User: What is the starting design, and how does it sit on its target?

Advisor: It is a nanobody against the bacterial acyl-CoA thioester hydrolase YciA.

Target: MTTQDAPQGELVLRTLAMPADTNANGDIFGGWLMSQMDMGGAILAKEIAQGRVVTVRVDGMTFLRPVAVGDVVCCYARCVKRGNTSVSINIEVWVKKVSSEPIGQRYKATEALFIYVAVDNDGKPRPLPQA

Starting nanobody: QVQLVESGGGLVQAGGSLRLSCAASGFTLGPAYLAWYRQAPGKEREWVAAIIIFNGITKYADSVKGRFTISRDNAKNTVYLQMNSLKPEDTAVYYCYVIDDDDYWGQGTQVTVSA

Folding the sequences together gives this model.
Amino acid sequence: MTTQDAPQGELVLRTLAMPADTNANGDIFGGWLMSQMDMGGAILAKEIAQGRVVTVRVDGMTFLRPVAVGDVVCCYARCVKRGNTSVSINIEVWVKKVSSEPIGQRYKATEALFIYVAVDNDGKPRPLPQA
Amino acid sequence: QVQLVESGGGLVQAGGSLRLSCAASGFTLGPAYLAWYRQAPGKEREWVAAIIIFNGITKYADSVKGRFTISRDNAKNTVYLQMNSLKPEDTAVYYCYVIDDDDYWGQGTQVTVSA
């Protein structure tokens, strides 16, 4: 049993990792995992921006441990900076083992910083609402 | 400290071309979103073109589509705006705008298009 720090941030997305999300060797694809993180971060970013956002940067992506098919991917998001038109969201991915041993274990699988820009319908940056 | 330095402005006749450059330095994370805005006398600052660095997606205002091209030098922190088929209506001060973890503006470069 591995001692784990608690996740930091708000649970924004919970997804079951499926066989369709694997590469040719049956491993959960890192690109799929990044897509979950981007979607999860955008949920928080849209709440802060009160509207449309676009992803403009992913920084410091670290794949710490693999994700097994059938386990649950949990994205935790926290805002680490508000710019004039941008929000910086740290995303932690924690996995809950429900199909792989030991069942019930949680571990941190990956972490990255995502930067989102608030935009209007034309894609033009707009100021964030007052906090 | 973030610094944005525009260059390449000047006087050009209608139908001509100019290439603007924006040299960017001093970022904490590096530029993520780069754009050009312009402001004609007595008018509000207008968004012209943008590029998202990590995926290369570009966007343009309708008034400049097909005439202007935003691009980036892969080896440098420099963004370009190639302006072709220039019109007197393109006369403005052109500003570089960059987002890292916050937004930053350049001081501007004058473009004047004579009839």
């Amino acid at each position: 049993m591995t001692t784990q720090d608690a996740p930091q941030g708000e649970l924004v997305l919970r997804t079951l990792a499926m066989p369709a999300d694997t590469n040719a060797n049956g491993d959960i694809f890192g690109g799929w995992l990044m897509s979950q993180m981007d979607m999860g971060g955008a949920i928080l970013a849209k709440e802060i921006a009160q509207g449309r956002v676009v992803t403009v940067r992913v920084d410091g992506m670290t794949f710490l441990r693999p994700v097994a098919v059938g386990d649950v991917v949990c994205c935790y998001a926290r805002c680490v900076k508000r710019g004039n038109t941008s929000v910086s969201i740290n995303i932690e991915v924690w996995v809950k083992k429900v199909s792989s041993e030991p069942i019930g274990q949680r571990y941190k699988a990956t972490e990255a910083l995502f930067i989102y820009v608030a935009v209007d319908n034309d894609g033009k940056p707009r100021p964030l609402p007052q906090a | 400290q973030v610094q944005l330095v525009e260059s390449g402005g000047g006087l050009v006749q209608a139908g001509g071309s100019l290439r603007l450059s924006c040299a960017a330095s001093g970022f904490t994370l590096g530029p993520a979103y780069l754009a050009w805005y312009r402001q004609a006398p007595g008018k509000e600052r207008e968004w012209v073109a943008a590029i998202i660095i990590f995926n290369g997606i570009t966007k343009y205002a309708d008034s400049v589509k097909g005439r202007f091209t935003i691009s980036r030098d892969n080896a440098k922190n420099t963004v370009y705006l190639q302006m072709n088929s220039l019109k007197p209506e393109d006369t403005a001060v052109y500003y570089c705008y960059v987002i890292d973890d916050d937004d930053y503006w350049g001081q501007g470069t004058q473009v004047t298009v004579s009839a």

Numbering is sequential along each chain, not by an antibody scheme. The binder's CDR1 and CDR2 loops lie against target Val56, with CDR1 also hydrogen bonding to Arg57. CDR3 meets the target's Lys81 to Ser86 stretch and Val117, while framework Trp47 rests on target Lys124. All structures and binding effects here are computed judgments of a modelled interface, not measurements.

User: Binder Tyr33 touches target Val56 and Pro125, and binder Phe54 touches Val56. How does a variant with phenylalanine in place of Tyr33 and isoleucine in place of Phe54 compare in predicted affinity?

Advisor: It falls far short of the starting design in the prediction. No reliable binding arrangement emerges, and neither replacement can be singled out.

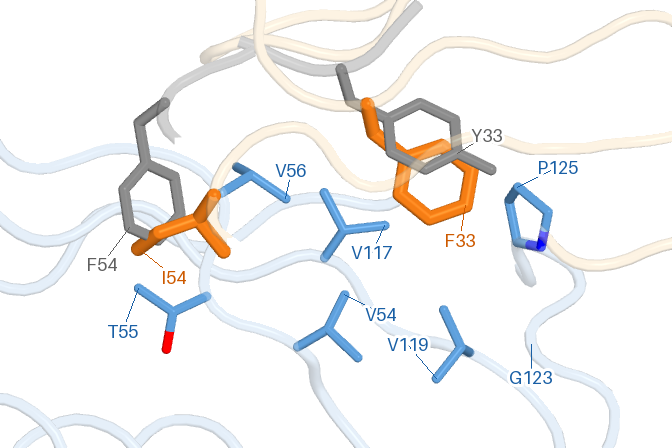
Phenylalanine at 33 and isoleucine at 54 near target Val56 and Pro125, with old side chains gray, new ones orange and target residues blue. In every panel, a dashed line is a polar contact in that particular model; a bond that most other predictions lack is treated as absent in the text.

User: Would isoleucine in place of Phe54 alone outcompete the incumbent, the best design so far?

Advisor: No, it is predicted to lose. Its placement is uncertain, so this design may depend on the ring against target Val56.

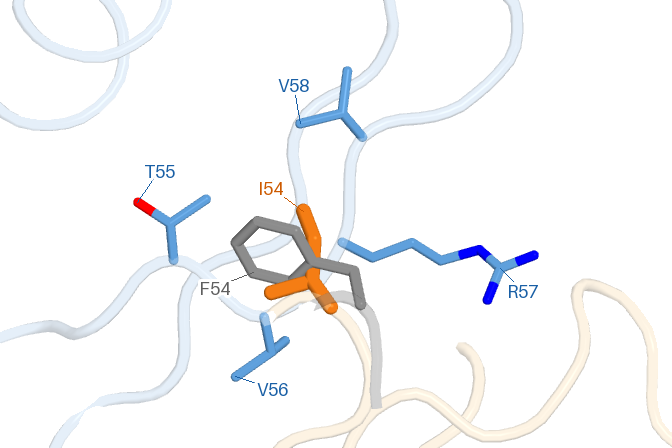
Isoleucine in place of Phe54, with target Thr55, Val56 and Arg57.

User: Gly30 and Pro31 hydrogen bond to target Arg57 through the backbone. With asparagine and aspartate in their respective places, glutamate in place of Tyr33 and isoleucine in place of Phe54: gain, loss or wash?

Advisor: A large predicted loss, with no dependable pose. A charge at 33 may suit the greasy Val56 patch poorly, but four replacements obscure the cause.

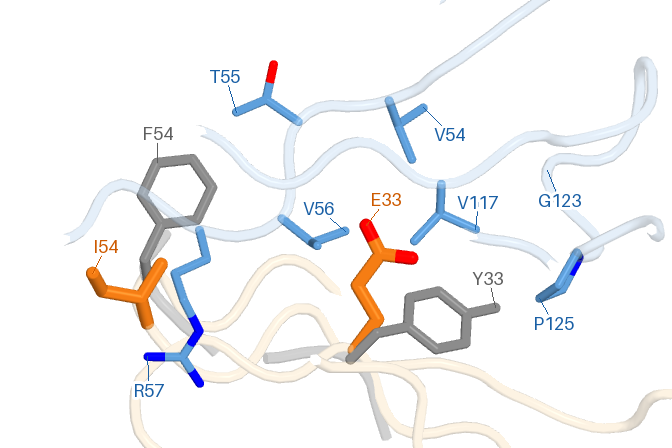
Glutamate at 33 and isoleucine at 54, laid onto the earlier pose near target Val56 and Pro125.

User: Leu29 touches target Arg57, Ala32 touches Val56 and Arg57, Asp100 grazes Arg57 and Ile115, and Asp101 pairs with Lys81. Do aspartate, glycine, glutamine and leucine in their respective places weaken modelled binding?

Advisor: No, predicted binding is about unchanged. Leu101 trades the salt bridge for packing on target Lys81, Gly83, Ser86 and Val87. Gly32 only brushes Val56, and Asp29 nears the like-charged target Asp59. Gains and losses may cancel.

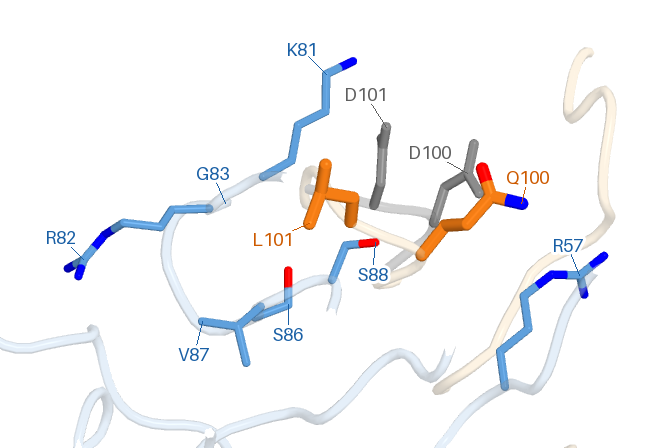
Leucine at 101 and glutamine at 100, with target Arg57, Lys81 and Ser86.

User: At those same Val56 and Lys81 contacts, do lysine in place of Phe54 and tyrosine in place of Asp101 tighten or loosen the modelled complex?

Advisor: They loosen it greatly in the model, leaving no trustworthy pose. Either could be responsible.

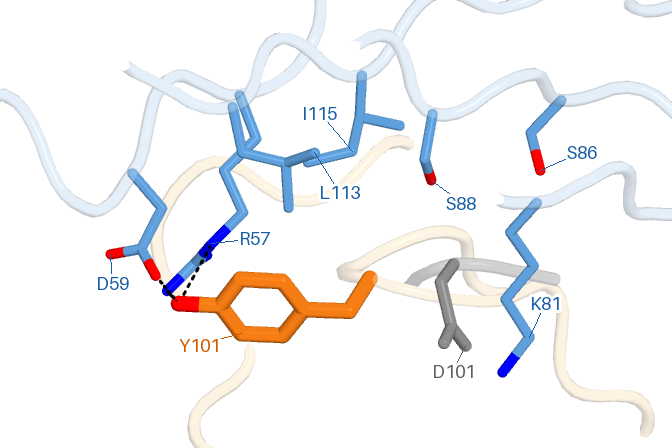
Tyrosine in place of Asp101, with target Arg57, Asp59 and Lys81.

User: Is predicted binding gained or reduced with only tyrosine in place of Asp101, the partner of target Lys81?

Advisor: Gained, in the prediction, so this variant becomes the incumbent. Tyr101 hydrogen bonds to target Arg57 and Asp59, lies against Arg57, Lys81 and Ile115, and keeps the backbone bond to Ser86. Binder Asp102 takes over the Lys81 salt bridge. The longer reach probably helps, and the result implicates Lys54 in the previous loss.

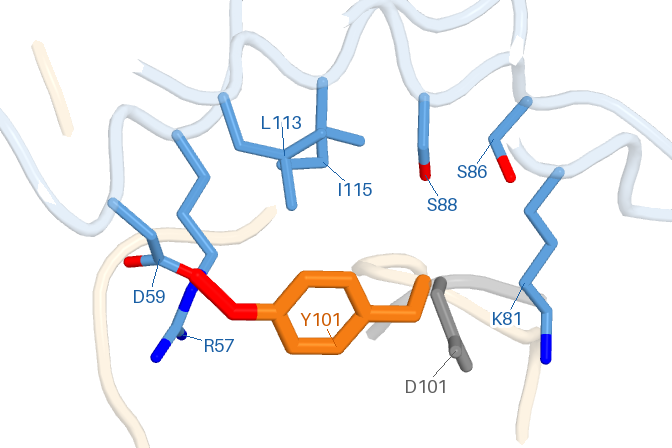
Tyrosine in place of Asp101, among target Arg57, Asp59, Lys81 and Ile115.

User: Ala32 now only brushes target Val56. How does proline in place of Ala32 compare with the incumbent?

Advisor: Its predicted binding falls far short, without a settled pose. Proline restricts the backbone, perhaps awkwardly in this setting.

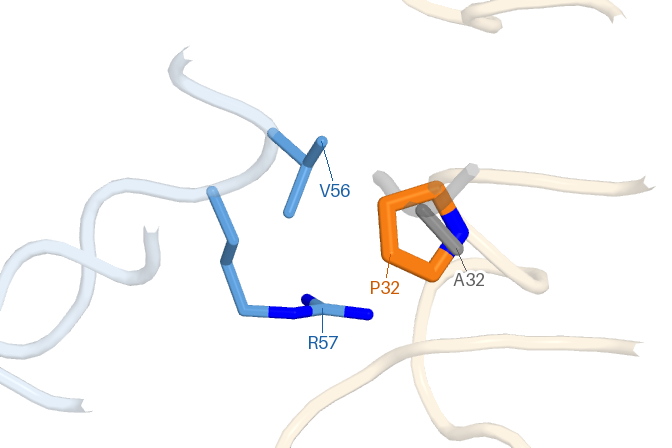
Proline in place of Ala32, beside target Val56 and Arg57.

User: Would that proline plus tyrosine in place of CDR2's Lys59, which grazes target Asp122, outcompete the incumbent?

Advisor: No, it is expected to lose, though less heavily than with proline alone. Pro32 contacts target Val56 and Arg57, Tyr59 covers Asp122 and Gly123, and binder Asp100 pairs with Arg57. However, Pro31 and Tyr101 lose their hydrogen bonds to Arg57. The tyrosine at 59 seems to offset some of the cost.

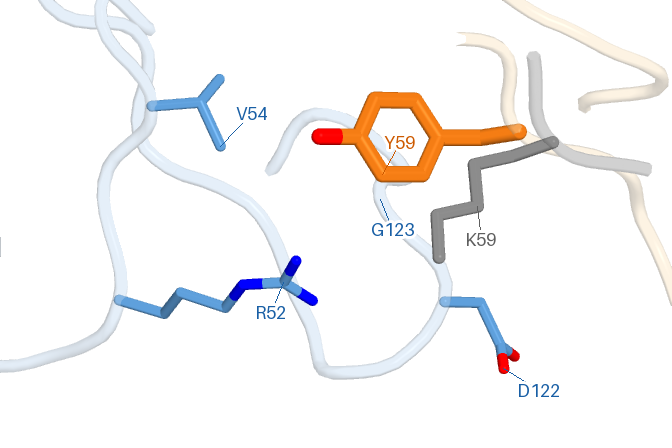
Tyrosine in place of Lys59, with target Asp122 and Gly123.

User: Pro31 rests on target Arg57 and bonds to it through the backbone. Alanine in place of Pro31: gain, loss or wash?

Advisor: A large predicted loss. Both contacts survive, and binder Phe54 even adds one with target Thr55, so the contacts don't explain it.

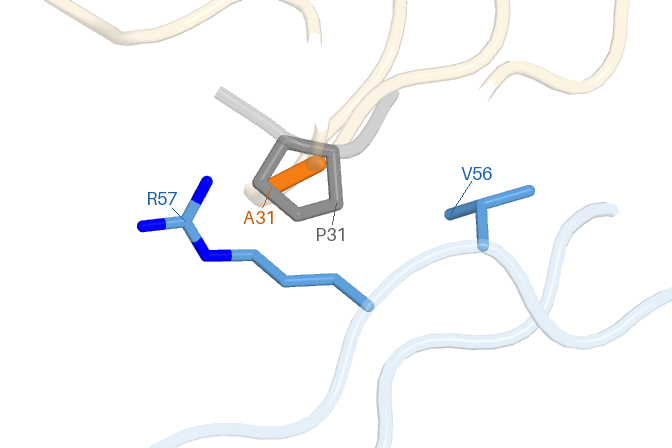
Alanine in place of Pro31, with target Val56 and Arg57.

User: Ala32 grazes target Val56, while Tyr33 touches Val56 and Pro125 and now bonds to the Gly123 backbone. Do asparagine in place of Ala32 and phenylalanine in place of Tyr33 make a weaker binder in the model?

Advisor: Yes, a much weaker one as predicted, with no credible pose. The two effects can't be separated here.

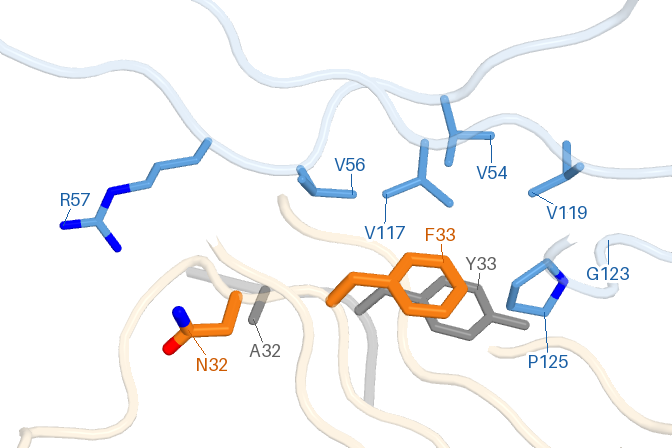
Asparagine at 32 and phenylalanine at 33, near target Val56, Gly123 and Pro125.

User: Do phenylalanine in place of that Tyr33 and tyrosine in place of Lys59, beside target Asp122, tighten or loosen the modelled complex?

Advisor: They tighten it in the model, giving a new incumbent that retains Tyr101. Phe33 gives up the hydrogen bond but nestles among target Val54, Val56, Val117, Val119 and Pro125. Tyr59 covers Asp122 and Gly123, and binder Trp47 also reaches Gly123. A nonpolar ring plausibly suits those valines, although Phe33 also appears in losing variants and the credit belongs to the pair.

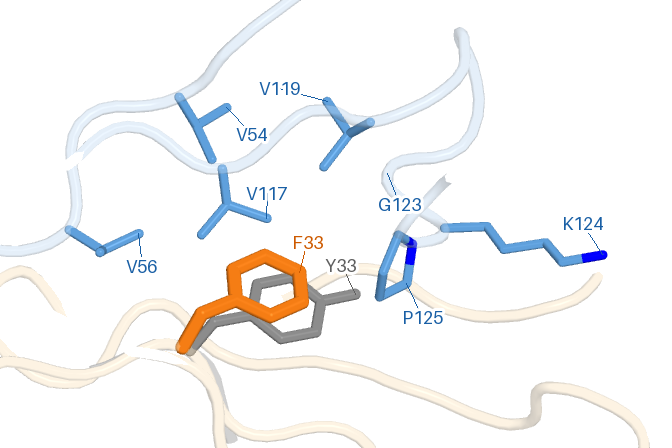
Phenylalanine in place of Tyr33, among target Val54, Val56, Val117, Val119 and Pro125.

User: Phe33 fills that patch, Ile52 touches target Val54 and Val56, Asp100 has a backbone bond to Ser86, and Asp103 grazes Asn84. Is predicted binding gained or reduced with leucine, glutamine, serine and threonine in their respective places?

Advisor: Greatly reduced in the prediction, with the pose unresolved. Thinner nonpolar cover over the valines is one possible cause.

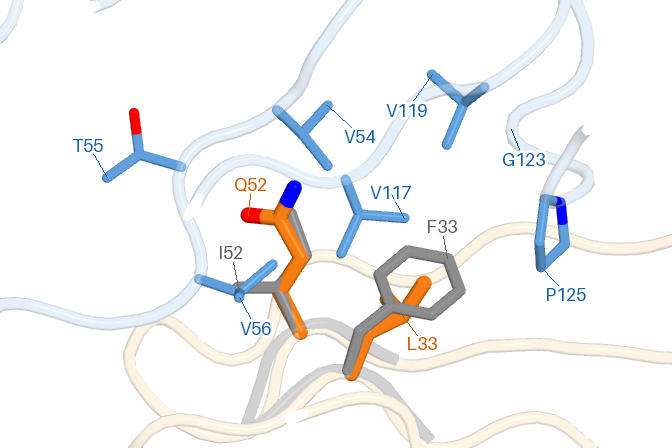
Leucine at 33 and glutamine at 52, laid onto the earlier pose near target Val54 and Val56.

User: Ile99 touches target Val117 and Pro125. How does a variant with tyrosine there, methionine in place of Phe33, phenylalanine in place of Tyr59 and glutamate in place of Asp100 compare with the incumbent?

Advisor: It is predicted to fall far short and has no reliable placement. Losing the ring at 33 or crowding position 99 could matter, but neither is isolated.

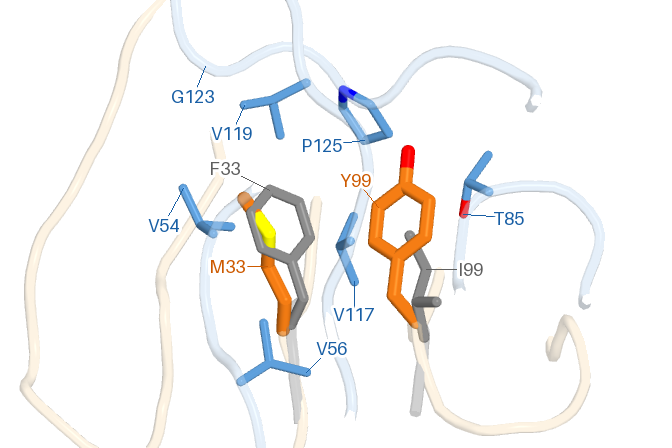
Methionine at 33 and tyrosine at 99, laid onto the earlier pose near target Val117 and Pro125.

User: Would histidine in place of Phe54, which still touches target Val56, outcompete the incumbent?

Advisor: No, it is expected to lose heavily. His54 keeps that contact, but binder Tyr101 loses its hydrogen bond to target Arg57. A more polar ring may suit valine poorly, though the contacts hardly explain so large a drop.

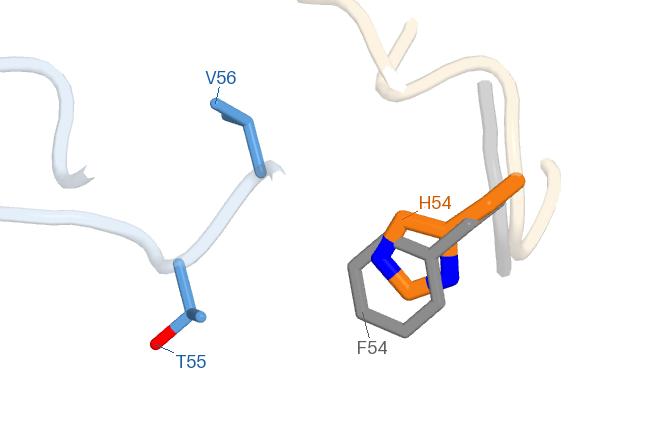
Histidine in place of Phe54, with target Thr55 and Val56.

User: Valine in place of Ile52, which sits on target Val54 and Val56: gain, loss or wash?

Advisor: A predicted loss. One carbon smaller, it merely skims target Val54 and Thr55, probably leaving the patch underfilled.

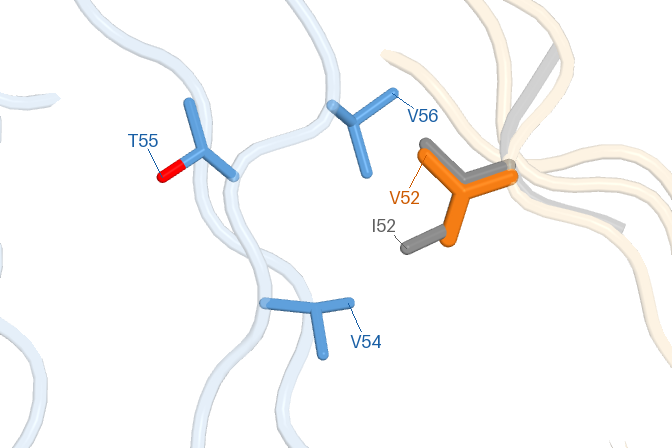
Valine in place of Ile52, with target Val54, Thr55 and Val56.

User: Ala32 and Phe54 border target Val56, Tyr97 grazes Asn84 and Thr85, and Tyr101 bonds to Arg57 and Asp59. Do proline, isoleucine, lysine and glutamate in their respective places weaken modelled binding?

Advisor: No, predicted binding is stronger, and this becomes the incumbent. Glu101 forms a salt bridge with target Arg57 while touching Lys81 and Ile115. Pro32 contacts Val56 and Arg57, whereas Ile54 and Lys97 make only glancing contact. Binder Ile99 and Asp103 engage target Thr85, although Pro31 lets go of Arg57 and binder Asp62 nears the like-charged target Asp122. Pro32 and Ile54 each lose alone in earlier designs, so context seems to matter, and no single replacement earns the credit.

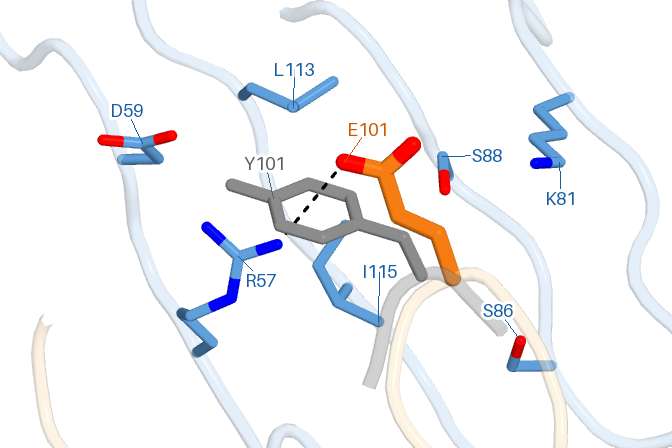
Glutamate in place of Tyr101, with target Arg57, Lys81 and Ile115.

User: Which design is best overall?

Advisor: That last variant, with a confidently modelled interface and far better predicted binding than the start. It carries Pro32, Phe33, Ile54, Tyr59, Lys97 and Glu101.

Final nanobody: QVQLVESGGGLVQAGGSLRLSCAASGFTLGPPFLAWYRQAPGKEREWVAAIIIINGITYYADSVKGRFTISRDNAKNTVYLQMNSLKPEDTAVYYCKVIDEDDYWGQGTQVTVSA

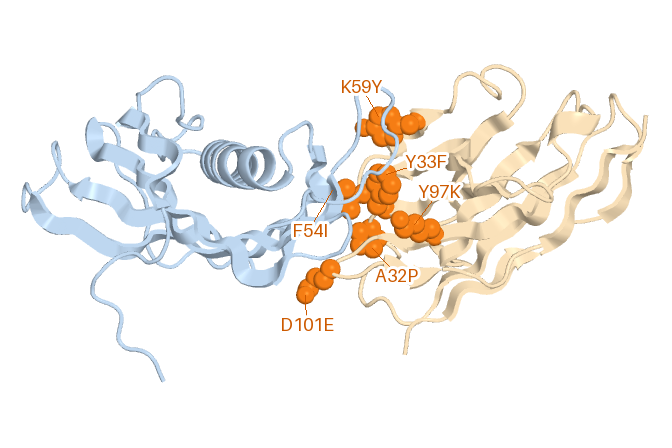
The whole final complex, target pale blue and binder pale orange, with side chains that differ from the start as orange spheres.

User: What does this target want from a binder?

Advisor: The predictions favor nonpolar cover over target Val54, Val56, Val117, Val119 and Pro125, supplied by an aromatic ring at binder position 33 and isoleucines at 52 and 99. Binder Trp47 and Tyr59 lay rings against the target loop around Asp122 and Gly123. Position 101 does best with a side chain reaching target Arg57 and Ile115, such as tyrosine or glutamate. Around it, acidic CDR3 residues pair with target Arg57 and Lys81 and hydrogen bond to Asn84, Thr85 and Ser86.

The predictions disfavor shrinking binder Ile52, putting alanine at 31, and placing lysine or histidine at 54. Proline at 32 and isoleucine at 54 are favored only within the final combination.